Helical minibinder variants against an Rrf2 family regulator

The site on this Rrf2 family transcriptional regulator, from the Terrabacteria group, poses a problem of mixed chemistry. One helix displays two arginines and a lysine among small nonpolar side chains, with a histidine, another lysine and a glutamate nearby. A binder has to accommodate all these charges while covering the hydrocarbon between them.

Target sequence: MTSELTVAIHAAVYLAHKNAPQSSDELAVNICTHPVRVRKIMAALCRAGIAVSQEGSEGGYRLCRSPQAITLRQIAEALNVALVESKWQSGDPEMSCLVASGMAREMDKIYRSLNEQCLESLDRLTLWDLLQDLFISQPENIIMKKKEELIHENLR

Starting binder, 76 residues: DEELEEMMEELEEEGNEDTDLAIDILEQLPPSEDVSQAYELIDEYIFNEDEEVKAKLWKKIKALVAKAYKAFKASQ

A model of the two together, with the target as the first chain:
Amino acid sequence: MTSELTVAIHAAVYLAHKNAPQSSDELAVNICTHPVRVRKIMAALCRAGIAVSQEGSEGGYRLCRSPQAITLRQIAEALNVALVESKWQSGDPEMSCLVASGMAREMDKIYRSLNEQCLESLDRLTLWDLLQDLFISQPENIIMKKKEELIHENLR
Amino acid sequence: DEELEEMMEELEEEGNEDTDLAIDILEQLPPSEDVSQAYELIDEYIFNEDEEVKAKLWKKIKALVAKAYKAFKASQ
């Protein structure tokens, strides 16, 4: 299930963009999911030290680190999700045929290797990269955004 | 839809307490009191530390999701 990773990355990018605490309700509106899912995901990011929760009426979530310092790999690891996996295992460890009894272990090695390759790809992407891709791909919007963002310290 | 039915079958497997799967199903169902109540119980489940309470909550969650799913299928 990859919905957790999508929600987590989306939430983190939005927090980086707003540069102010956001509630689970506010995040849920932007992500188009239920606040319960947001709270579950944000708890994982908080446990990993990527985000912090502030209490009170003006509380909410915010990032603990600069968007340039948060990789998508760090988010995936905070969720402890496998990007490539199979719930079903072939064969039977009790069988005498080594193909029948051993292929599940070989497939586990293959899946771990594929998952690490996925994580290596995510390690090359930061929240900042996603923000730039969202906003820089429209040059006219970038000019307008720079004028507005200079006051708000969005470049921290 | 066949994907939603497979998800319901997976949710009902013994020992499965996958809240993400439950939420994925609920997001595909029309709004209802059963859906709203299921979300409330999922929220309570996620942050509860008592495993006996969590097991009771999970049983109720599955029942509510199944009830909402049946109502949705009946309306098709």

All structures and binding effects here were computed, not measured, and may be mistaken.

In the starting model, binder helix 2 set D20, I23, D24 and E27 against target R37, while helix 3 ran past target H34, V36, R39, K40 and A43. A script chose the substitutions, and each variant was compared with the reference, the best design up to that point. Substitutions always belong to the binder, and target residues are labelled as such.

Variant 1. D24H with I46D gave a far poorer predicted binder. D24 in helix 2 had formed a salt bridge with target R37 and a hydrogen bond to target S3, and I46 in helix 3 had rested against target K40. The variant could not be placed reliably. Losing either the carboxylate or the nonpolar cover could have been responsible.

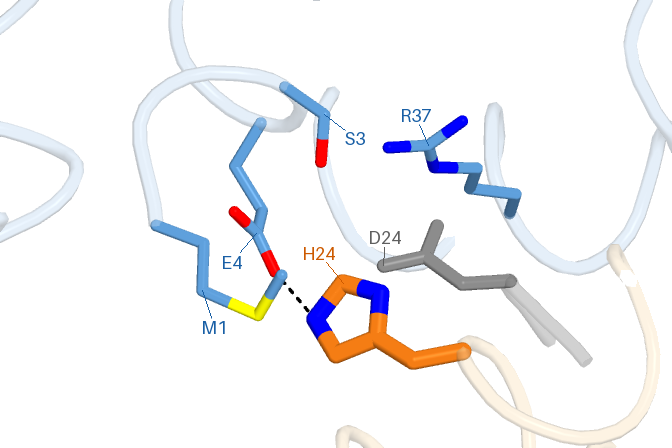
D24H near target S3, E4 and R37, with the old side chain gray, the new one orange and target residues blue. Here and below, any dashes link polar atoms that lie close in one sampled model; a bond that most other predictions lack is treated as absent in the text.

Variant 2. With T19Q, Y39S and I42L, predicted affinity fell sharply, and no dependable complex emerged. T19 in helix 2 had only grazed target K40, while in helix 3, Y39 had lain against target H34 and I42 against target V36. Exchanging a ring for serine was the most drastic change chemically, though its effect was not isolated.

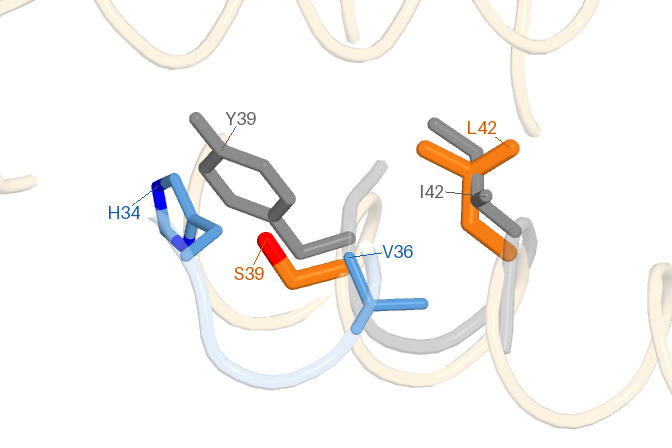
Y39S and I42L beside target H34 and V36.

Variant 3. The combination E10D, I42E and F47N was far inferior by the score. E10 in helix 1 had paired with target K87, I42 had touched target V36, and F47 in helix 3 had covered target R39 and A43. The binding geometry became uncertain, perhaps because two nonpolar contacts turned polar at once.

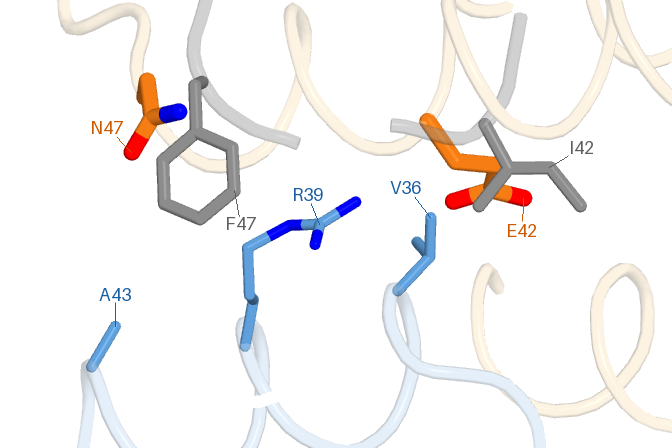
F47N and I42E with target V36, R39 and A43.

Variant 4. E10F, I23P and I46A together lowered predicted affinity greatly and left no trustworthy pose. They removed the acid facing target K87 and the isoleucines lying against target R37 and K40. Proline lacks a backbone NH, so it may also have distorted helix 2.

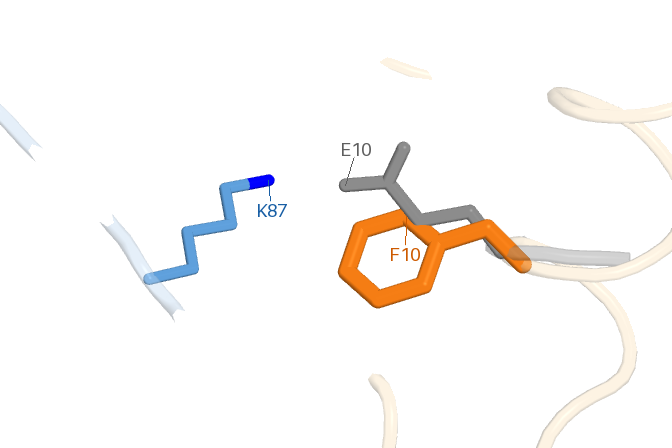
E10F near target K87, with the variant laid onto the earlier design's pose.

Variant 5. D43E alone made a better predicted binder and became the reference. Like the aspartate, the glutamate in helix 3 touched target V36 and formed a salt bridge with target R39. Elsewhere, D20 gained a backbone hydrogen bond with target R37, while I42 lost contact with target V36 and F47 with target R39. The extra methylene may have let the charges meet more comfortably, but the contacts did not establish this.

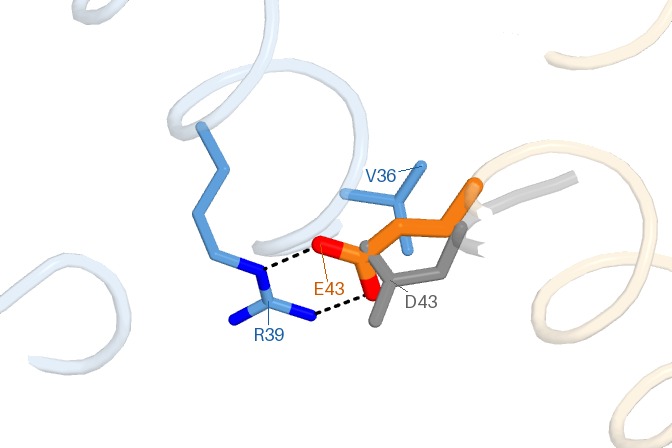
D43E beside target V36 and R39.

Variant 6. Predicted affinity dropped steeply with Y39S, E43T and I46T. Three helix 3 side chains that had met target H34, V36, R39 and K40 gave way to small hydroxyl-bearing ones, and the binder found no convincing position. That face had probably lost too much nonpolar surface and charge together.

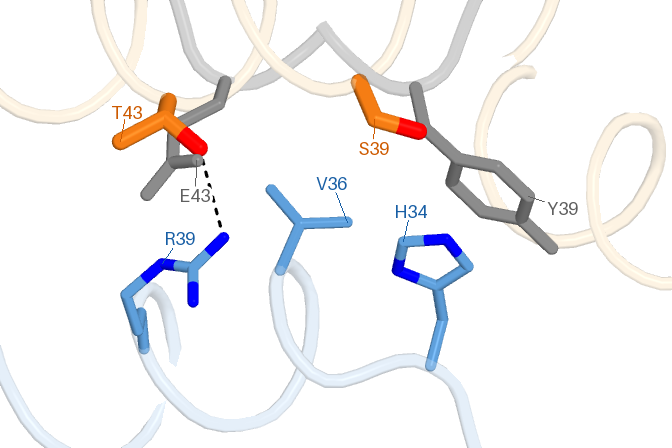
E43T and Y39S with target H34, V36 and R39.

Variant 7. Y39W left predicted affinity about level, and the reference stayed. The larger ring kept the contact with target H34 and also reached target V36. However, T19 lost a hydrogen bond to target K40, D20 lost its backbone hydrogen bond and salt bridge with target R37, and D24 came close to the like charge of target E4. These shifts in helix 2 may have offset the added coverage.

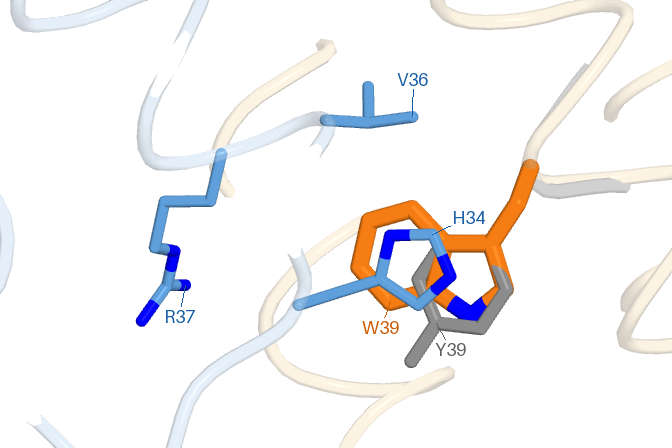
Y39W near target H34, V36 and R37.

Variant 8. I23L with E27I was about equal by the score and was not kept. Leucine lay against target R37 as isoleucine had. E27 had bridged to target R37, hydrogen-bonded to target T33 and the backbone of target H34, and nestled against that threonine; I27 retained only this last contact. E10 gained packing and a salt bridge with target K87, while T19 lost its bond to target K40 and D20 its bridge to target R37. The polar contacts at position 27 thus seemed dispensable, at least alongside L23.

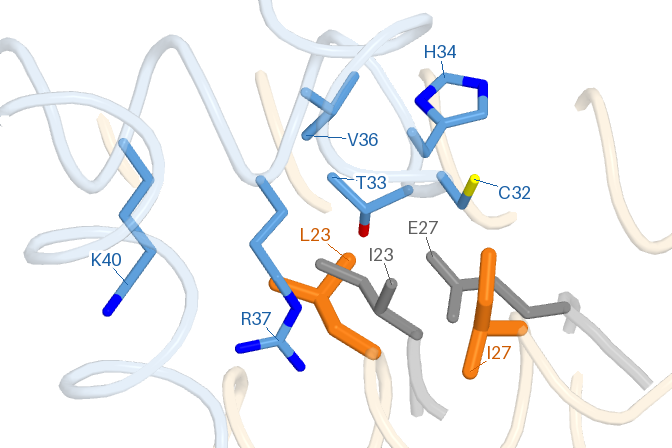
E27I and I23L with target T33, H34 and R37 among the surrounding residues.

Variant 9. E43N produced a poorer predicted binder. Asparagine still touched target V36, but offered target R39 a neutral hydrogen bond in place of a salt bridge. F47 regained contact with that arginine without making up the difference. The result suggested that negative charge mattered here, although asparagine is also shorter than glutamate.

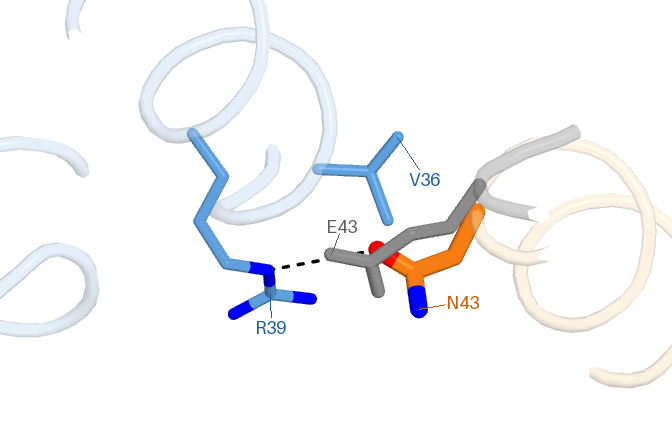
E43N beside target V36 and R39.

Variant 10. T19Y, E43I and I46Q were, as a set, much inferior by the score. They replaced the hydroxyl bonded to target K40, the acid paired with target R39 and the isoleucine covering target K40. No reliable arrangement was found. Loss of the acid fitted variant 9, but the changes around the lysine could also have contributed.

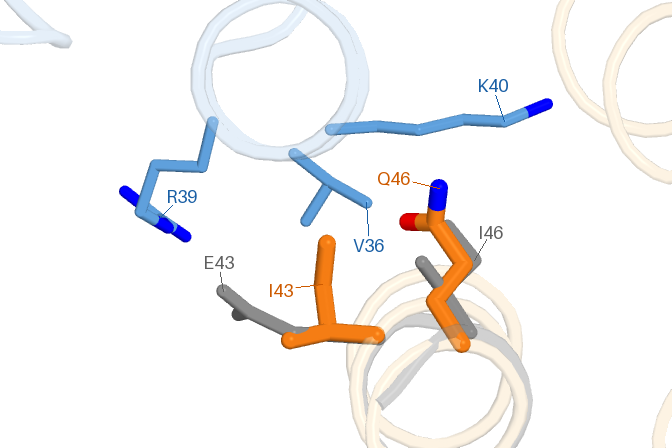
E43I and I46Q near target V36, R39 and K40, with the variant laid onto the earlier design's pose.

Variant 11. Introducing I23E, E27T and E43W gave a much poorer predicted binder, with no credible placement. The salt bridges from E27 to target R37 and from E43 to target R39 were both given up, as was the nonpolar contact of I23 with target R37. A new acid near that arginine was evidently not enough to compensate.

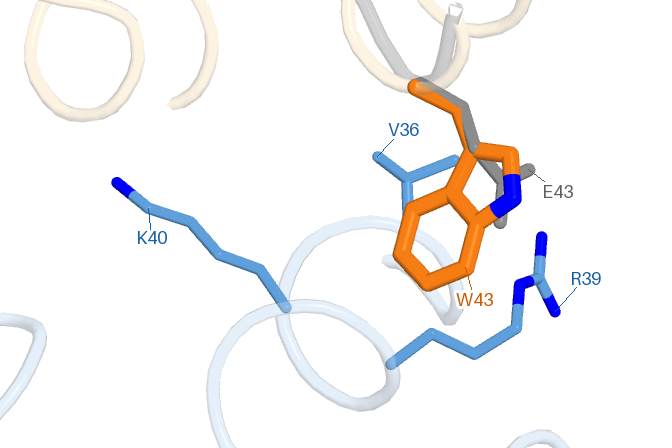
E43W near target V36, R39 and K40, with the variant laid onto the earlier design's pose.

Variant 12. Under D20L and Y39R, predicted affinity fell a long way and the pose was left unresolved. D20 had paired with target R37 while sitting against the like-charged target E4, and Y39 had covered target H34. Leucine cannot make side-chain hydrogen bonds, and arginine brought positive charge toward an already basic surface. Either might have been costly.

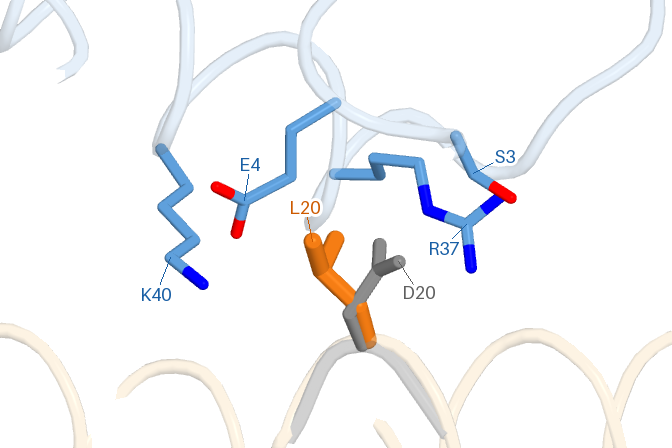
D20L among target S3, E4, R37 and K40, with the variant laid onto the earlier design's pose.

Variant 13. E13G, Y39F and E52A made an essentially equivalent predicted binder, so the reference stood. Neither loop position 13 nor position 52 in helix 4 had a lasting target contact, before or after. F39 touched both target H34 and V36, E10 gained a bridge to target K87, and F47 regained target R39. The tyrosine hydroxyl appeared unnecessary.

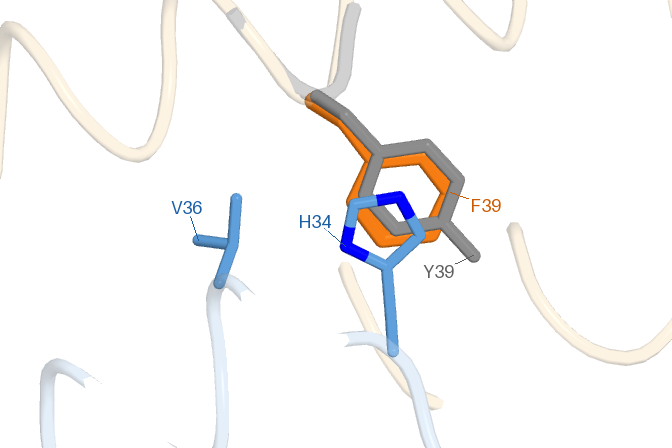
Y39F beside target H34 and V36.

Variant 14. E27D by itself caused a large fall in predicted affinity. Aspartate kept the hydrogen bond to target T33 and the salt bridge with target R37, but no longer packed against the threonine or reached the backbone of target H34. D20 also lost its backbone bond with target R37, while E10 gained a bridge to target K87. Read with variant 8, this suggested that filling the space beside target T33 mattered more than charge.

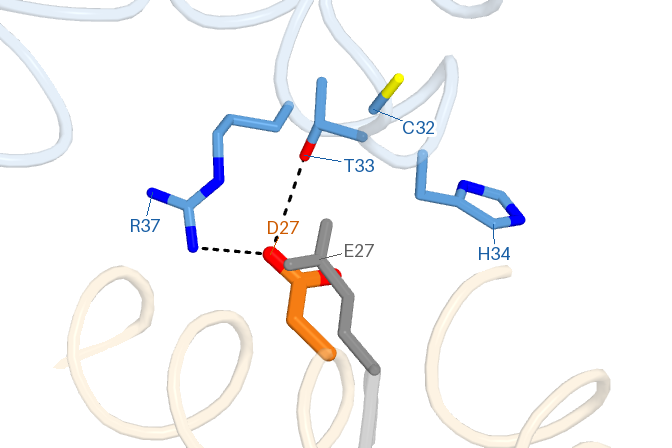
E27D near target T33, H34 and R37.

Variant 15. E27S was inferior by the score. Serine made no persistent target contact, giving up everything glutamate had done at target T33, H34 and R37. This again pointed to a need for reach or bulk. The contacts did not explain why serine cost less than aspartate.

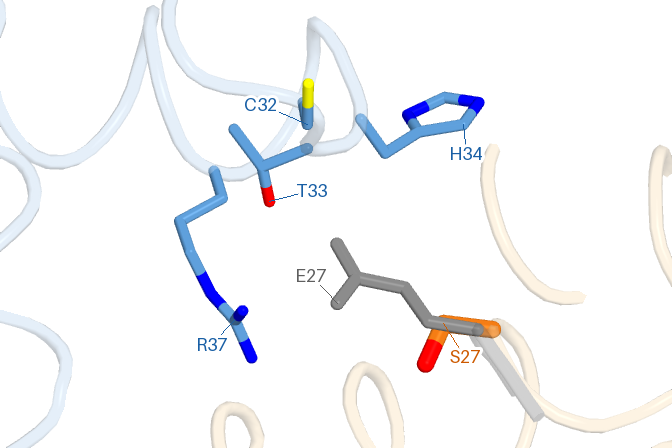
E27S near target T33, H34 and R37.

Variant 16. Predicted affinity rose with D20T and Q28M, and both were carried forward. Threonine gave up the aspartate's bonds with target R37 but hydrogen-bonded to target E4 and K40, staying in contact with the glutamate. A hydroxyl can both donate and accept, so it plausibly suited this spot between opposite charges while relieving repulsion from target E4. E10 also gained a bridge to target K87. Position 28 in helix 2 had no stable target contact in either form, but an indirect contribution could not be excluded.

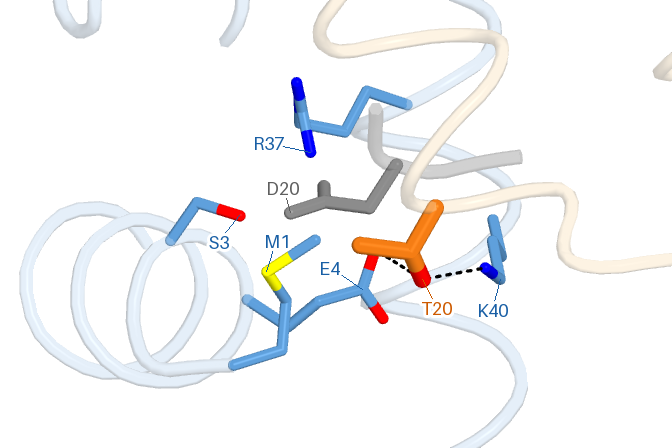
D20T among target S3, E4, R37 and K40.

Variant 17. Pairing E27T with Y39N yielded a far poorer predicted binder whose position could not be assigned with confidence. E27 had engaged target T33, H34 and R37, and Y39 by now covered both target H34 and V36. Shortening both side chains probably uncovered the target histidine from two directions.

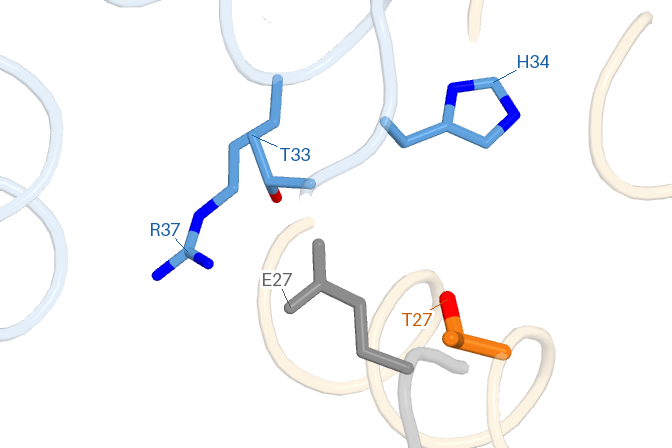
E27T near target T33, H34 and R37.

Variant 18. N16E, T19D and Y39F together were superior by the score and became the reference. Loop residue N16 had made no regular contact, whereas E16 formed a salt bridge with target K87. D19 turned the threonine's hydrogen bond to target K40 into a salt bridge, although it lay near the like charge of target E4. F39 covered target H34 and V36 as tyrosine had. The new ion pairs were the likeliest explanation, but no substitution was tested alone.

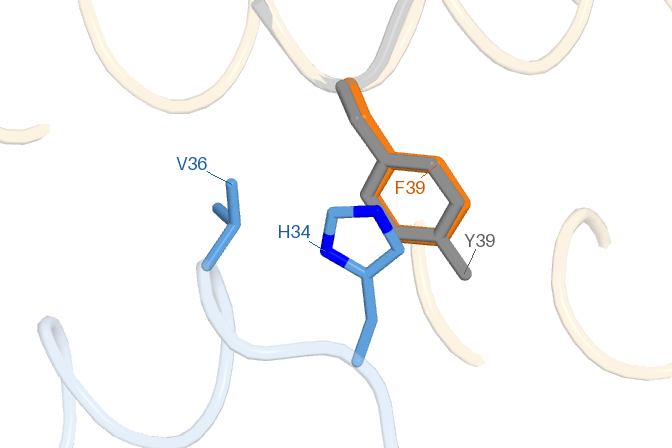
Y39F with target H34 and V36.

Variant 18 was the best design overall and a far better predicted binder than the start, with a confidently modelled interface. It carried N16E, T19D, D20T, Q28M, Y39F and D43E.

Final binder: DEELEEMMEELEEEGEEDDTLAIDILEMLPPSEDVSQAFELIEEYIFNEDEEVKAKLWKKIKALVAKAYKAFKASQ

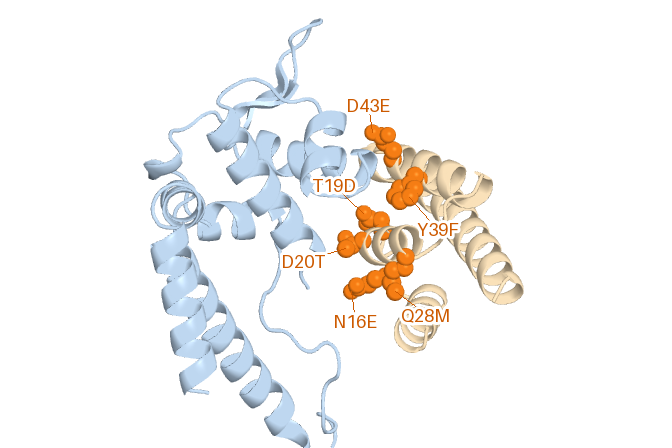
The whole final complex, with the target pale blue, the binder pale orange and side chains that differ from the start as orange spheres.

For this target, the predictions favored acids that reached its basic residues, interleaved with nonpolar cover. The clearest case was binder position 43, facing target R39, where glutamate surpassed both aspartate and asparagine. Position 27 needed enough side chain to lie against target T33: glutamate served, as did isoleucine alongside I23L. On evidence from combined substitutions, the predictions also favored acids at 16 and 19 for target K87 and K40, a hydroxyl at 20 between target E4 and K40, and an aromatic ring at 39 over target H34 and V36.

The remaining interface was carried by binder D24, paired with target R37, and by nonpolar I23, I46 and F47, lying against target R37, K40, R39 and A43. Apart from leucine at 23, every replacement at these positions, and every nonaromatic residue at 39, came with a large predicted loss, though always in company with other changes. The predictions therefore argued against stripping that nonpolar cover and, more directly, against shortening position 27 or putting a neutral amide at 43.